Target, a HEPN domain protein from the unclassified Parcubacteria group: MNPYQKQVDFFILEAKRHFKTAVSLYKGKHYDWSLFVGHLTLEKLLKAAVIVATNKPAPYIHNLQELAKRARLELSVQQIADLGEITTFNLAVRYEAEQYAFYKKCAAAYAKKWLRKIEKFKLWLEKNLSNP

Starting nanobody, numbered sequentially like the target: EVQLVESGGGLVQPGGSLRLSCTTSTSIFNIMLFGWYRQAPGKQRELVASIGGVGGISYADSMKGRFTISRDNARNTVFLEMNNLTTEDTAVYYCNALVVDDGLNLFQYWGQGTQVTVSS

Folding the sequences together gives this model.
Amino acid sequence: MNPYQKQVDFFILEAKRHFKTAVSLYKGKHYDWSLFVGHLTLEKLLKAAVIVATNKPAPYIHNLQELAKRARLELSVQQIADLGEITTFNLAVRYEAEQYAFYKKCAAAYAKKWLRKIEKFKLWLEKNLSNP
Amino acid sequence: EVQLVESGGGLVQPGGSLRLSCTTSTSIFNIMLFGWYRQAPGKQRELVASIGGVGGISYADSMKGRFTISRDNARNTVFLEMNNLTTEDTAVYYCNALVVDDGLNLFQYWGQGTQVTVSS
């Protein structure tokens, strides 16, 4: 068994909690924050996948494409592109003007589309973590 | 660590008004999202209104313009003005803050709640 299995299990649990929060934020019409928390869902799952692949603690990395590469995941061209877009949802590294621009970009339809893509990716990652 | 202190609850007649306050232990610009929630007896806690540091304001559909959320940055305080109250508004009202640290860890902080009772 992986010596960091407790951390893997914790990240999977956090990801489930984060996705529920992202859905709640979408229902509350906070589309920018919904997508931000949605992207945290994938970051936690990808960090769990890196631990599983490497038997080492999760790296201090926020780029989702890089995490997927380190996790040795086999991704389609579309999945790689989607992770690139979802990586841009990280509001925590942006100045107020950039955060406001993202807020303006996040209409209900945009947020619904990407929240659905995040959920699909979440389910795919959870299946991969169950069948290492 | 963020501490949230609510005030302004109480007993009010139907049709009346109350103003709830939530004061934070940190600048409200350090908090990603403030929310007011309520929980009536036997019901799940529900979002009433929210205000972001740089994002917009949102209200639950059931409030229909009766409630107004606002902030006073100088006092690190968020308000909920509640007008035309009915008995269905009776609940404990909670202030909520959503914060993200440098490691992208998500934290929620809750106040202790303030009781609003609308009694005919």

All structures and outcomes here are computed predictions, untested by experiment.

## Candidate 1

Q: What happens to binding in the L98->E/D102->L/L104->E variant?

A: It likely falls sharply, so the starting design remains the reference, our running best. No reliable pose emerges. In the reference, the binder's CDR3 rests L104 against target L40 and H62, where a charge plausibly fits badly, though the other edits may matter too.

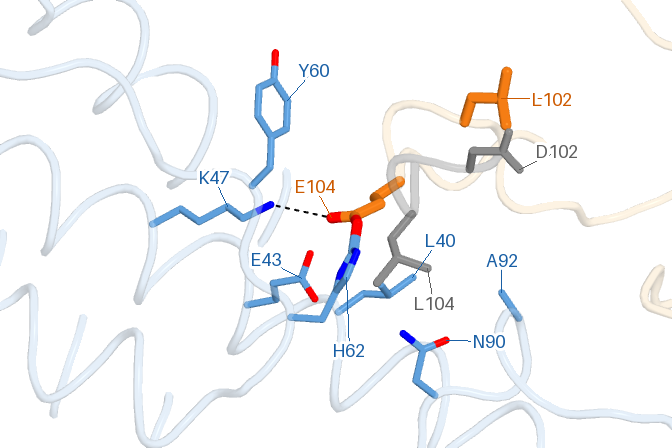
L104->E and D102->L near target L40, Y60 and H62, with old side chains gray, new ones orange and target residues blue. Throughout, dashed lines are the polar contacts of just the one model drawn; the text follows the consensus of the predictions, so the two can differ.

## Candidate 2

Q: Does L33->F/L98->N weaken the binder's hold?

A: Yes, the predicted hold is reduced. In CDR1, F33 extends leucine's contact with target H30 to L25 and W33. But the pose shifts, binder M32 leaves target W33 and F36, and binder D61 loses its salt bridge to K29, perhaps outweighing the gain.

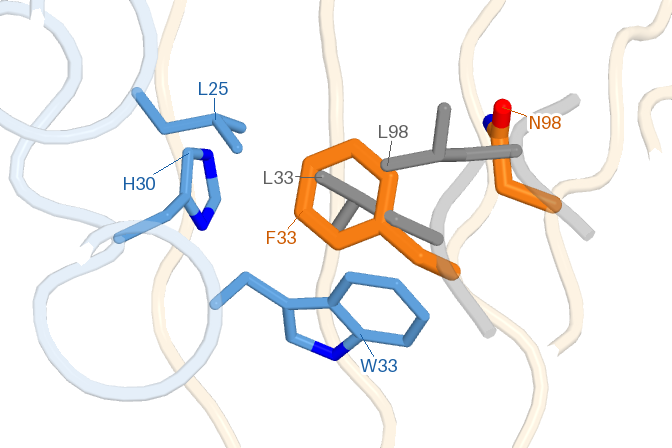
L33->F and L98->N beside target L25, H30 and W33.

## Candidate 3

Q: Does L33->T/V54->I/L98->F hurt or help?

A: It hurts predicted binding badly, leaving the pose uncertain. Originally L33 touches target H30, V54 in CDR2 meets E96 and Q99, and L98 grazes L25. These contacts don't reveal which edit is responsible.

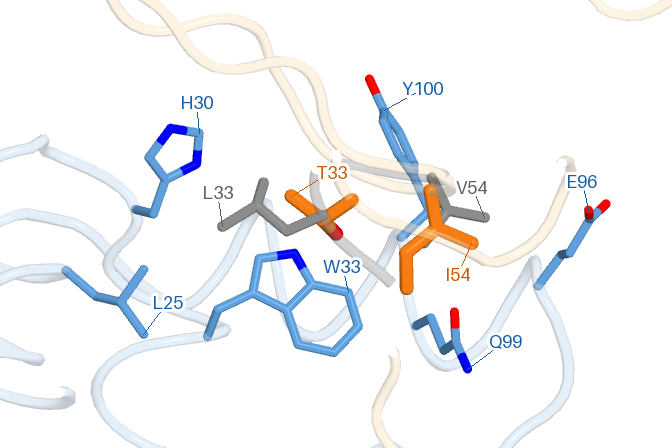
V54->I and L33->T, overlaid on the earlier pose, near target H30, E96 and Q99.

## Candidate 4

Q: How does binding change with M32->Y/L33->A/L98->K?

A: It likely drops steeply, and no dependable pose remains. Tyrosine may be too bulky where M32 meets target W33 and F36, while alanine offers target H30 less surface.

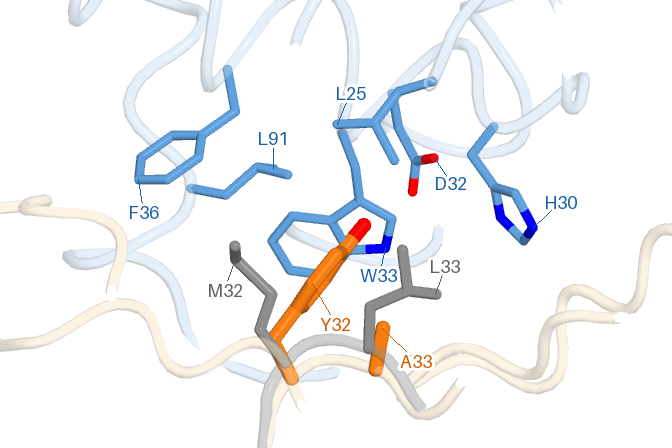
M32->Y and L33->A, overlaid on the earlier pose, near target H30, W33 and F36.

## Candidate 5

Q: Does S50->T/V100->L loosen the grip?

A: Yes, the predicted grip is much weaker, with no clear placement. Binder S50 in CDR2 hydrogen-bonds to target H30, and V100 in CDR3 lies against F36. Each edit adds just one carbon, suggesting that at least one site has little room.

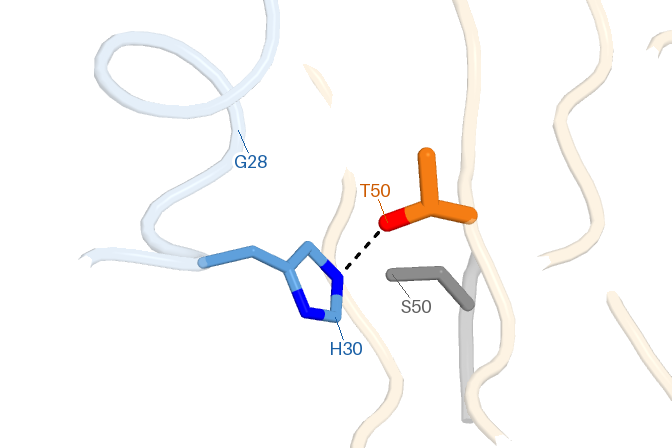
S50->T beside target G28 and H30.

## Candidate 6

Q: Say whether L33->S/G56->P hurts or helps.

A: It hurts predicted binding, and the pose is unresolved. Serine gives up leucine's nonpolar surface at target H30. G56 only brushes target H30 and Y103, but proline could distort CDR2.

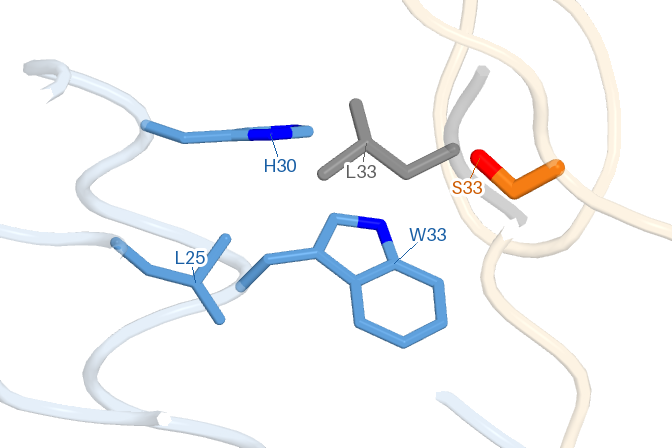
L33->S near target L25, H30 and W33.

## Candidate 7

Q: What happens to binding with L33->D/L98->G?

A: It likely goes far down, without a credible pose. Removing both leucines probably costs nonpolar contact around target H30 and L25, and may bury a charge.

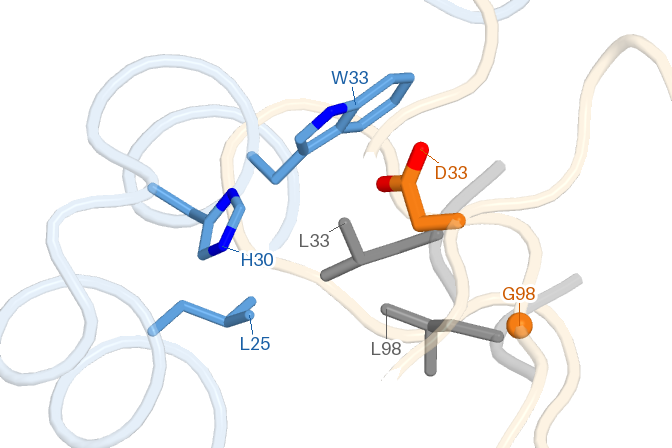
L33->D and L98->G, overlaid on the earlier pose, near target L25, H30 and W33.

## Candidate 8

Q: Does G55->I/S58->T reduce the hold?

A: No, the predicted hold is about the same, so the reference stays. In CDR2, I55 rests against target Y100 and Y103, which glycine scarcely reached, while T58 loses serine's hydrogen bond to the target's G28 backbone. Gains and losses may cancel.

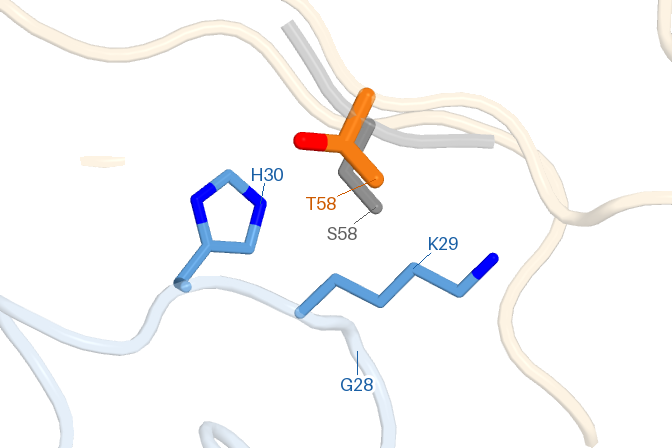
S58->T beside target G28, K29 and H30.

## Candidate 9

Q: Does V54->H/L106->N help or hurt?

A: It hurts modelled binding, and the binder cannot be placed reliably. L106 in CDR3 covers target H18 and V37, a patch that probably disfavors polar asparagine. Histidine also adds bulk near target E96 and Q99.

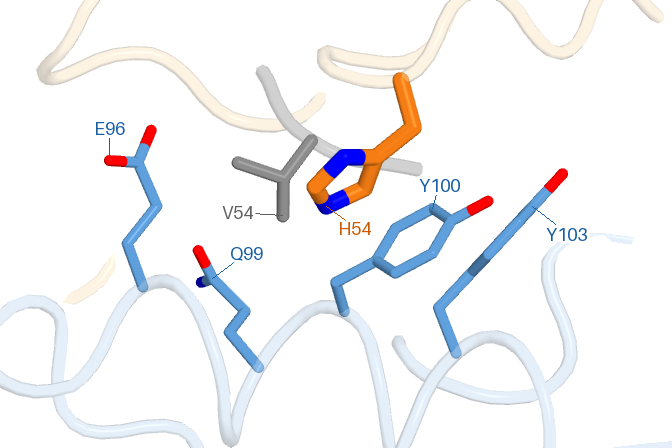
V54->H near target E96, Q99 and Y103.

## Candidate 10

Q: Where does binding go with S50->N/L106->K?

A: Likely far down, with the pose in doubt. Asparagine may not reproduce serine's hydrogen bond to target H30, and lysine brings charge toward nonpolar target V37.

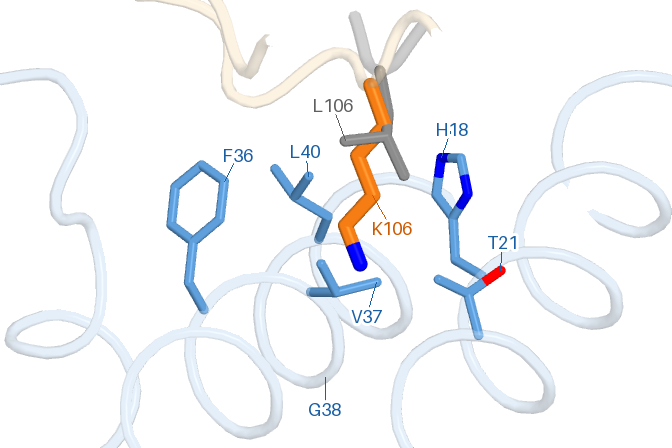
L106->K, overlaid on the earlier pose, near target H18, V37 and L40.

## Candidate 11

Q: Does G52->D/S58->M weaken the hold?

A: No, the predicted hold becomes firmer, and this becomes the reference. M58 trades the hydrogen bond to target G28 for contact along K29 and H30, while binder L98 and V100 reach target W33. That may offset placing D52, in CDR2 where glycine made no steady contact, near the like-charged target D32.

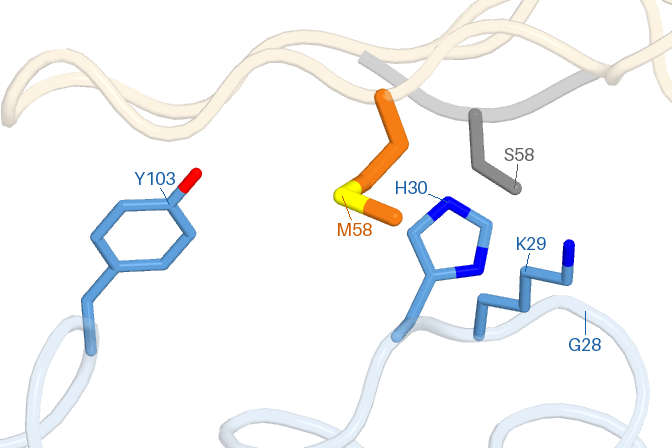
S58->M beside target G28, K29 and H30.

## Candidate 12

Q: Say whether V54->P/M58->V/N105->D hurts or helps.

A: It hurts predicted binding greatly, and no trustworthy pose appears. Proline may strain CDR2, and valine has less reach toward target K29 and H30. In CDR3, aspartate could in principle pair with N105's partner, target K44, so that edit's role is unclear.

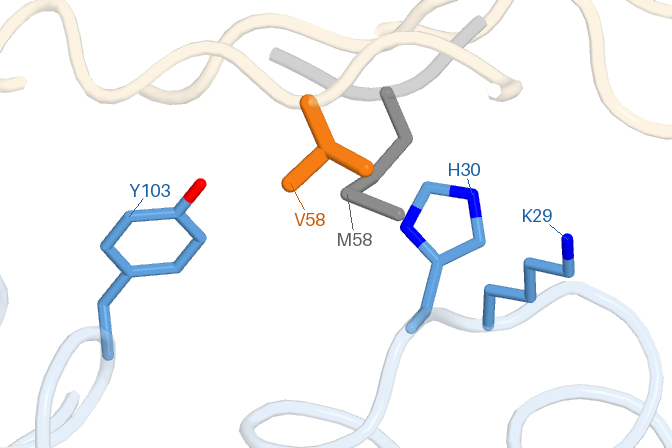
M58->V near target K29, H30 and Y103.

## Candidate 13

Q: What happens to binding with L33->M/L106->F?

A: It likely plunges, and the pose is undetermined. The reference's L33 meets target H30 and W33, and L106 meets H18 and V37. Both replacements are hydrophobic, so shape probably matters too.

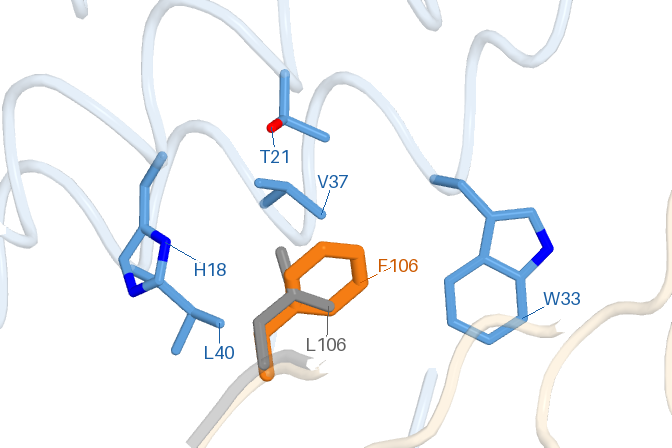
L106->F near target H18, V37 and L40.

## Candidate 14

Q: Does M32->I/V54->S reduce the hold?

A: No, the predicted hold becomes much firmer, giving a new reference. In a shifted pose, I32 nestles against target L25, W33 and F36, where methionine had only skimmed W33. S54 exchanges valine's contacts with target E96, Q99 and Y100 for hydrogen bonds to D32 and W33 and contact with Y103. Either edit, or both, could drive the gain.

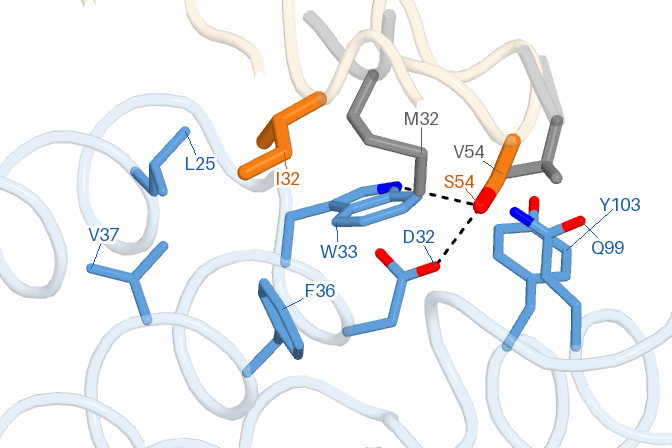
V54->S and M32->I, with the old binder overlaid on the new pose, near target L25, D32, W33 and F36.

## Candidate 15

Q: Does N30->Y/D52->T/S54->W hurt or help?

A: It hurts predicted binding severely. In CDR1, binder Y30 gains contact with target W33 and a hydrogen bond to Q99. However, T52 loses aspartate's hydrogen bond to target H30, and W54 loses serine's bonds to D32 and W33. Added aromatic surface apparently cannot compensate.

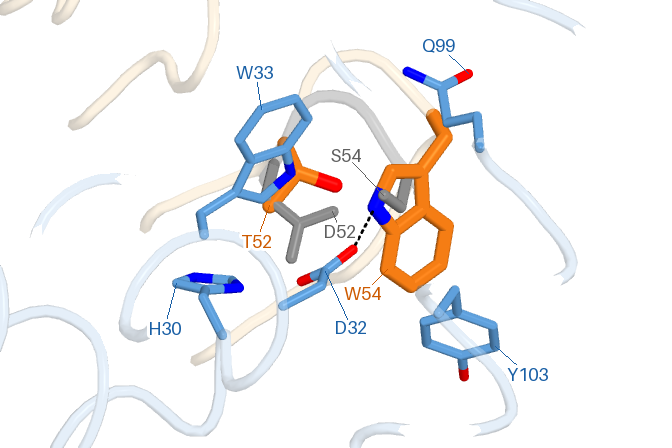
S54->W and D52->T near target H30, D32 and W33.

## Candidate 16

Q: How does binding respond to L33->F/V100->I/L106->I?

A: It likely falls a long way. All three positions keep their partners, and I106 adds target L40, although binder I32 loses F36. The contacts don't explain so large a drop.

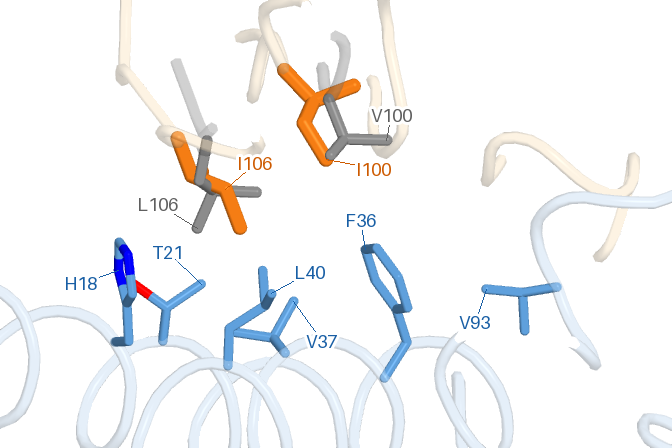
L106->I and V100->I near target H18, F36, V37 and L40.

## Candidate 17

Q: Does D52->S/M58->S/L104->F loosen the grip?

A: No, the predicted grip is firmer, and this becomes the reference. F104 keeps leucine's contacts with target F36, L40 and H62 and adds H39, N90 and R94, suggesting a pocket roomy enough for a ring. S52 gives up a hydrogen bond to target H30 but removes the like charge near D32, and S58 restores the bond to G28. No edit can be credited alone.

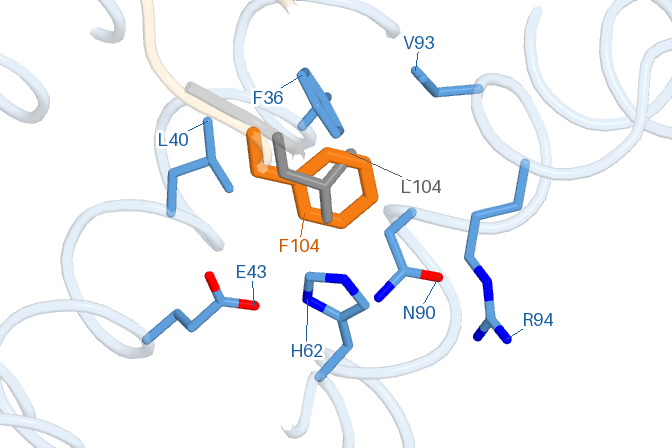
L104->F among target F36, L40, H62, N90 and R94.

## Candidate 18

Q: Say whether L33->N/S58->P hurts or helps.

A: It hurts predicted binding heavily. N33 keeps target H30 but loses L25, and proline cannot donate serine's hydrogen bond to G28. The pose shifts, and binder S54 loses its bond to target D32, probably adding to the cost.

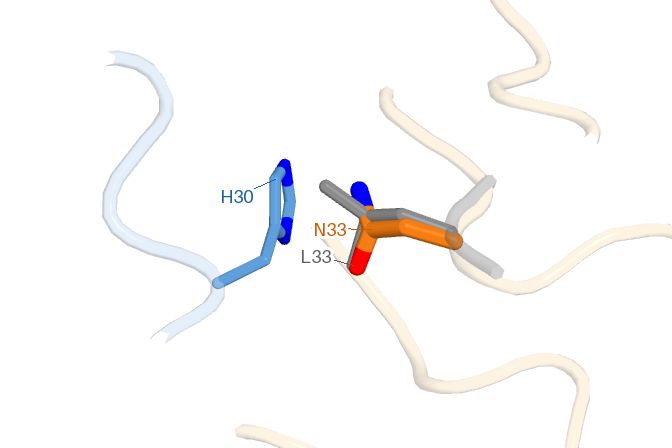
L33->N beside target H30, with the old binder overlaid on the new pose.

## What the predictions favor

Candidate 17 is the best overall, with a confidently modelled interface and far better predicted binding than the start. It carries M32->I/G52->S/V54->S/L104->F, with position 58 back to serine.

Its sequence: EVQLVESGGGLVQPGGSLRLSCTTSTSIFNIILFGWYRQAPGKQRELVASISGSGGISYADSMKGRFTISRDNARNTVFLEMNNLTTEDTAVYYCNALVVDDGFNLFQYWGQGTQVTVSS

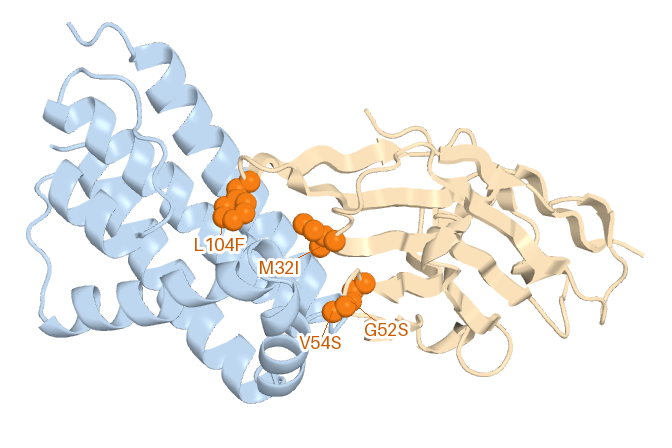
The final complex, target pale blue and binder pale orange, with side chains that differ from the start as orange spheres.

The predictions favor well-fitted hydrophobic side chains against the target's helices. In CDR1, I32 meets target L25 and W33, and L33 meets L25 and H30. In CDR3, L98 touches target L25, V100 touches F36, and L106 covers H18, V37 and L40. Aromatic F104 fills the pocket lined by target F36, H39, L40, H62, N90 and R94.

In CDR2 they favor small polar residues. S50 hydrogen-bonds to target H30, S54 to D32 and W33, and S58 to the G28 backbone, while S52 rests against H30 without adding charge near D32. Position 58 looks more tolerant, since methionine also appears in an improved design.

They disfavor charges at the binder's hydrophobic positions, prolines in CDR2, and larger side chains at 50, 54 and 100. Every candidate that replaces L33, L98 or L106 fares worse, even with another hydrophobic residue. Because edits always come in groups, these preferences are inferences rather than isolated effects.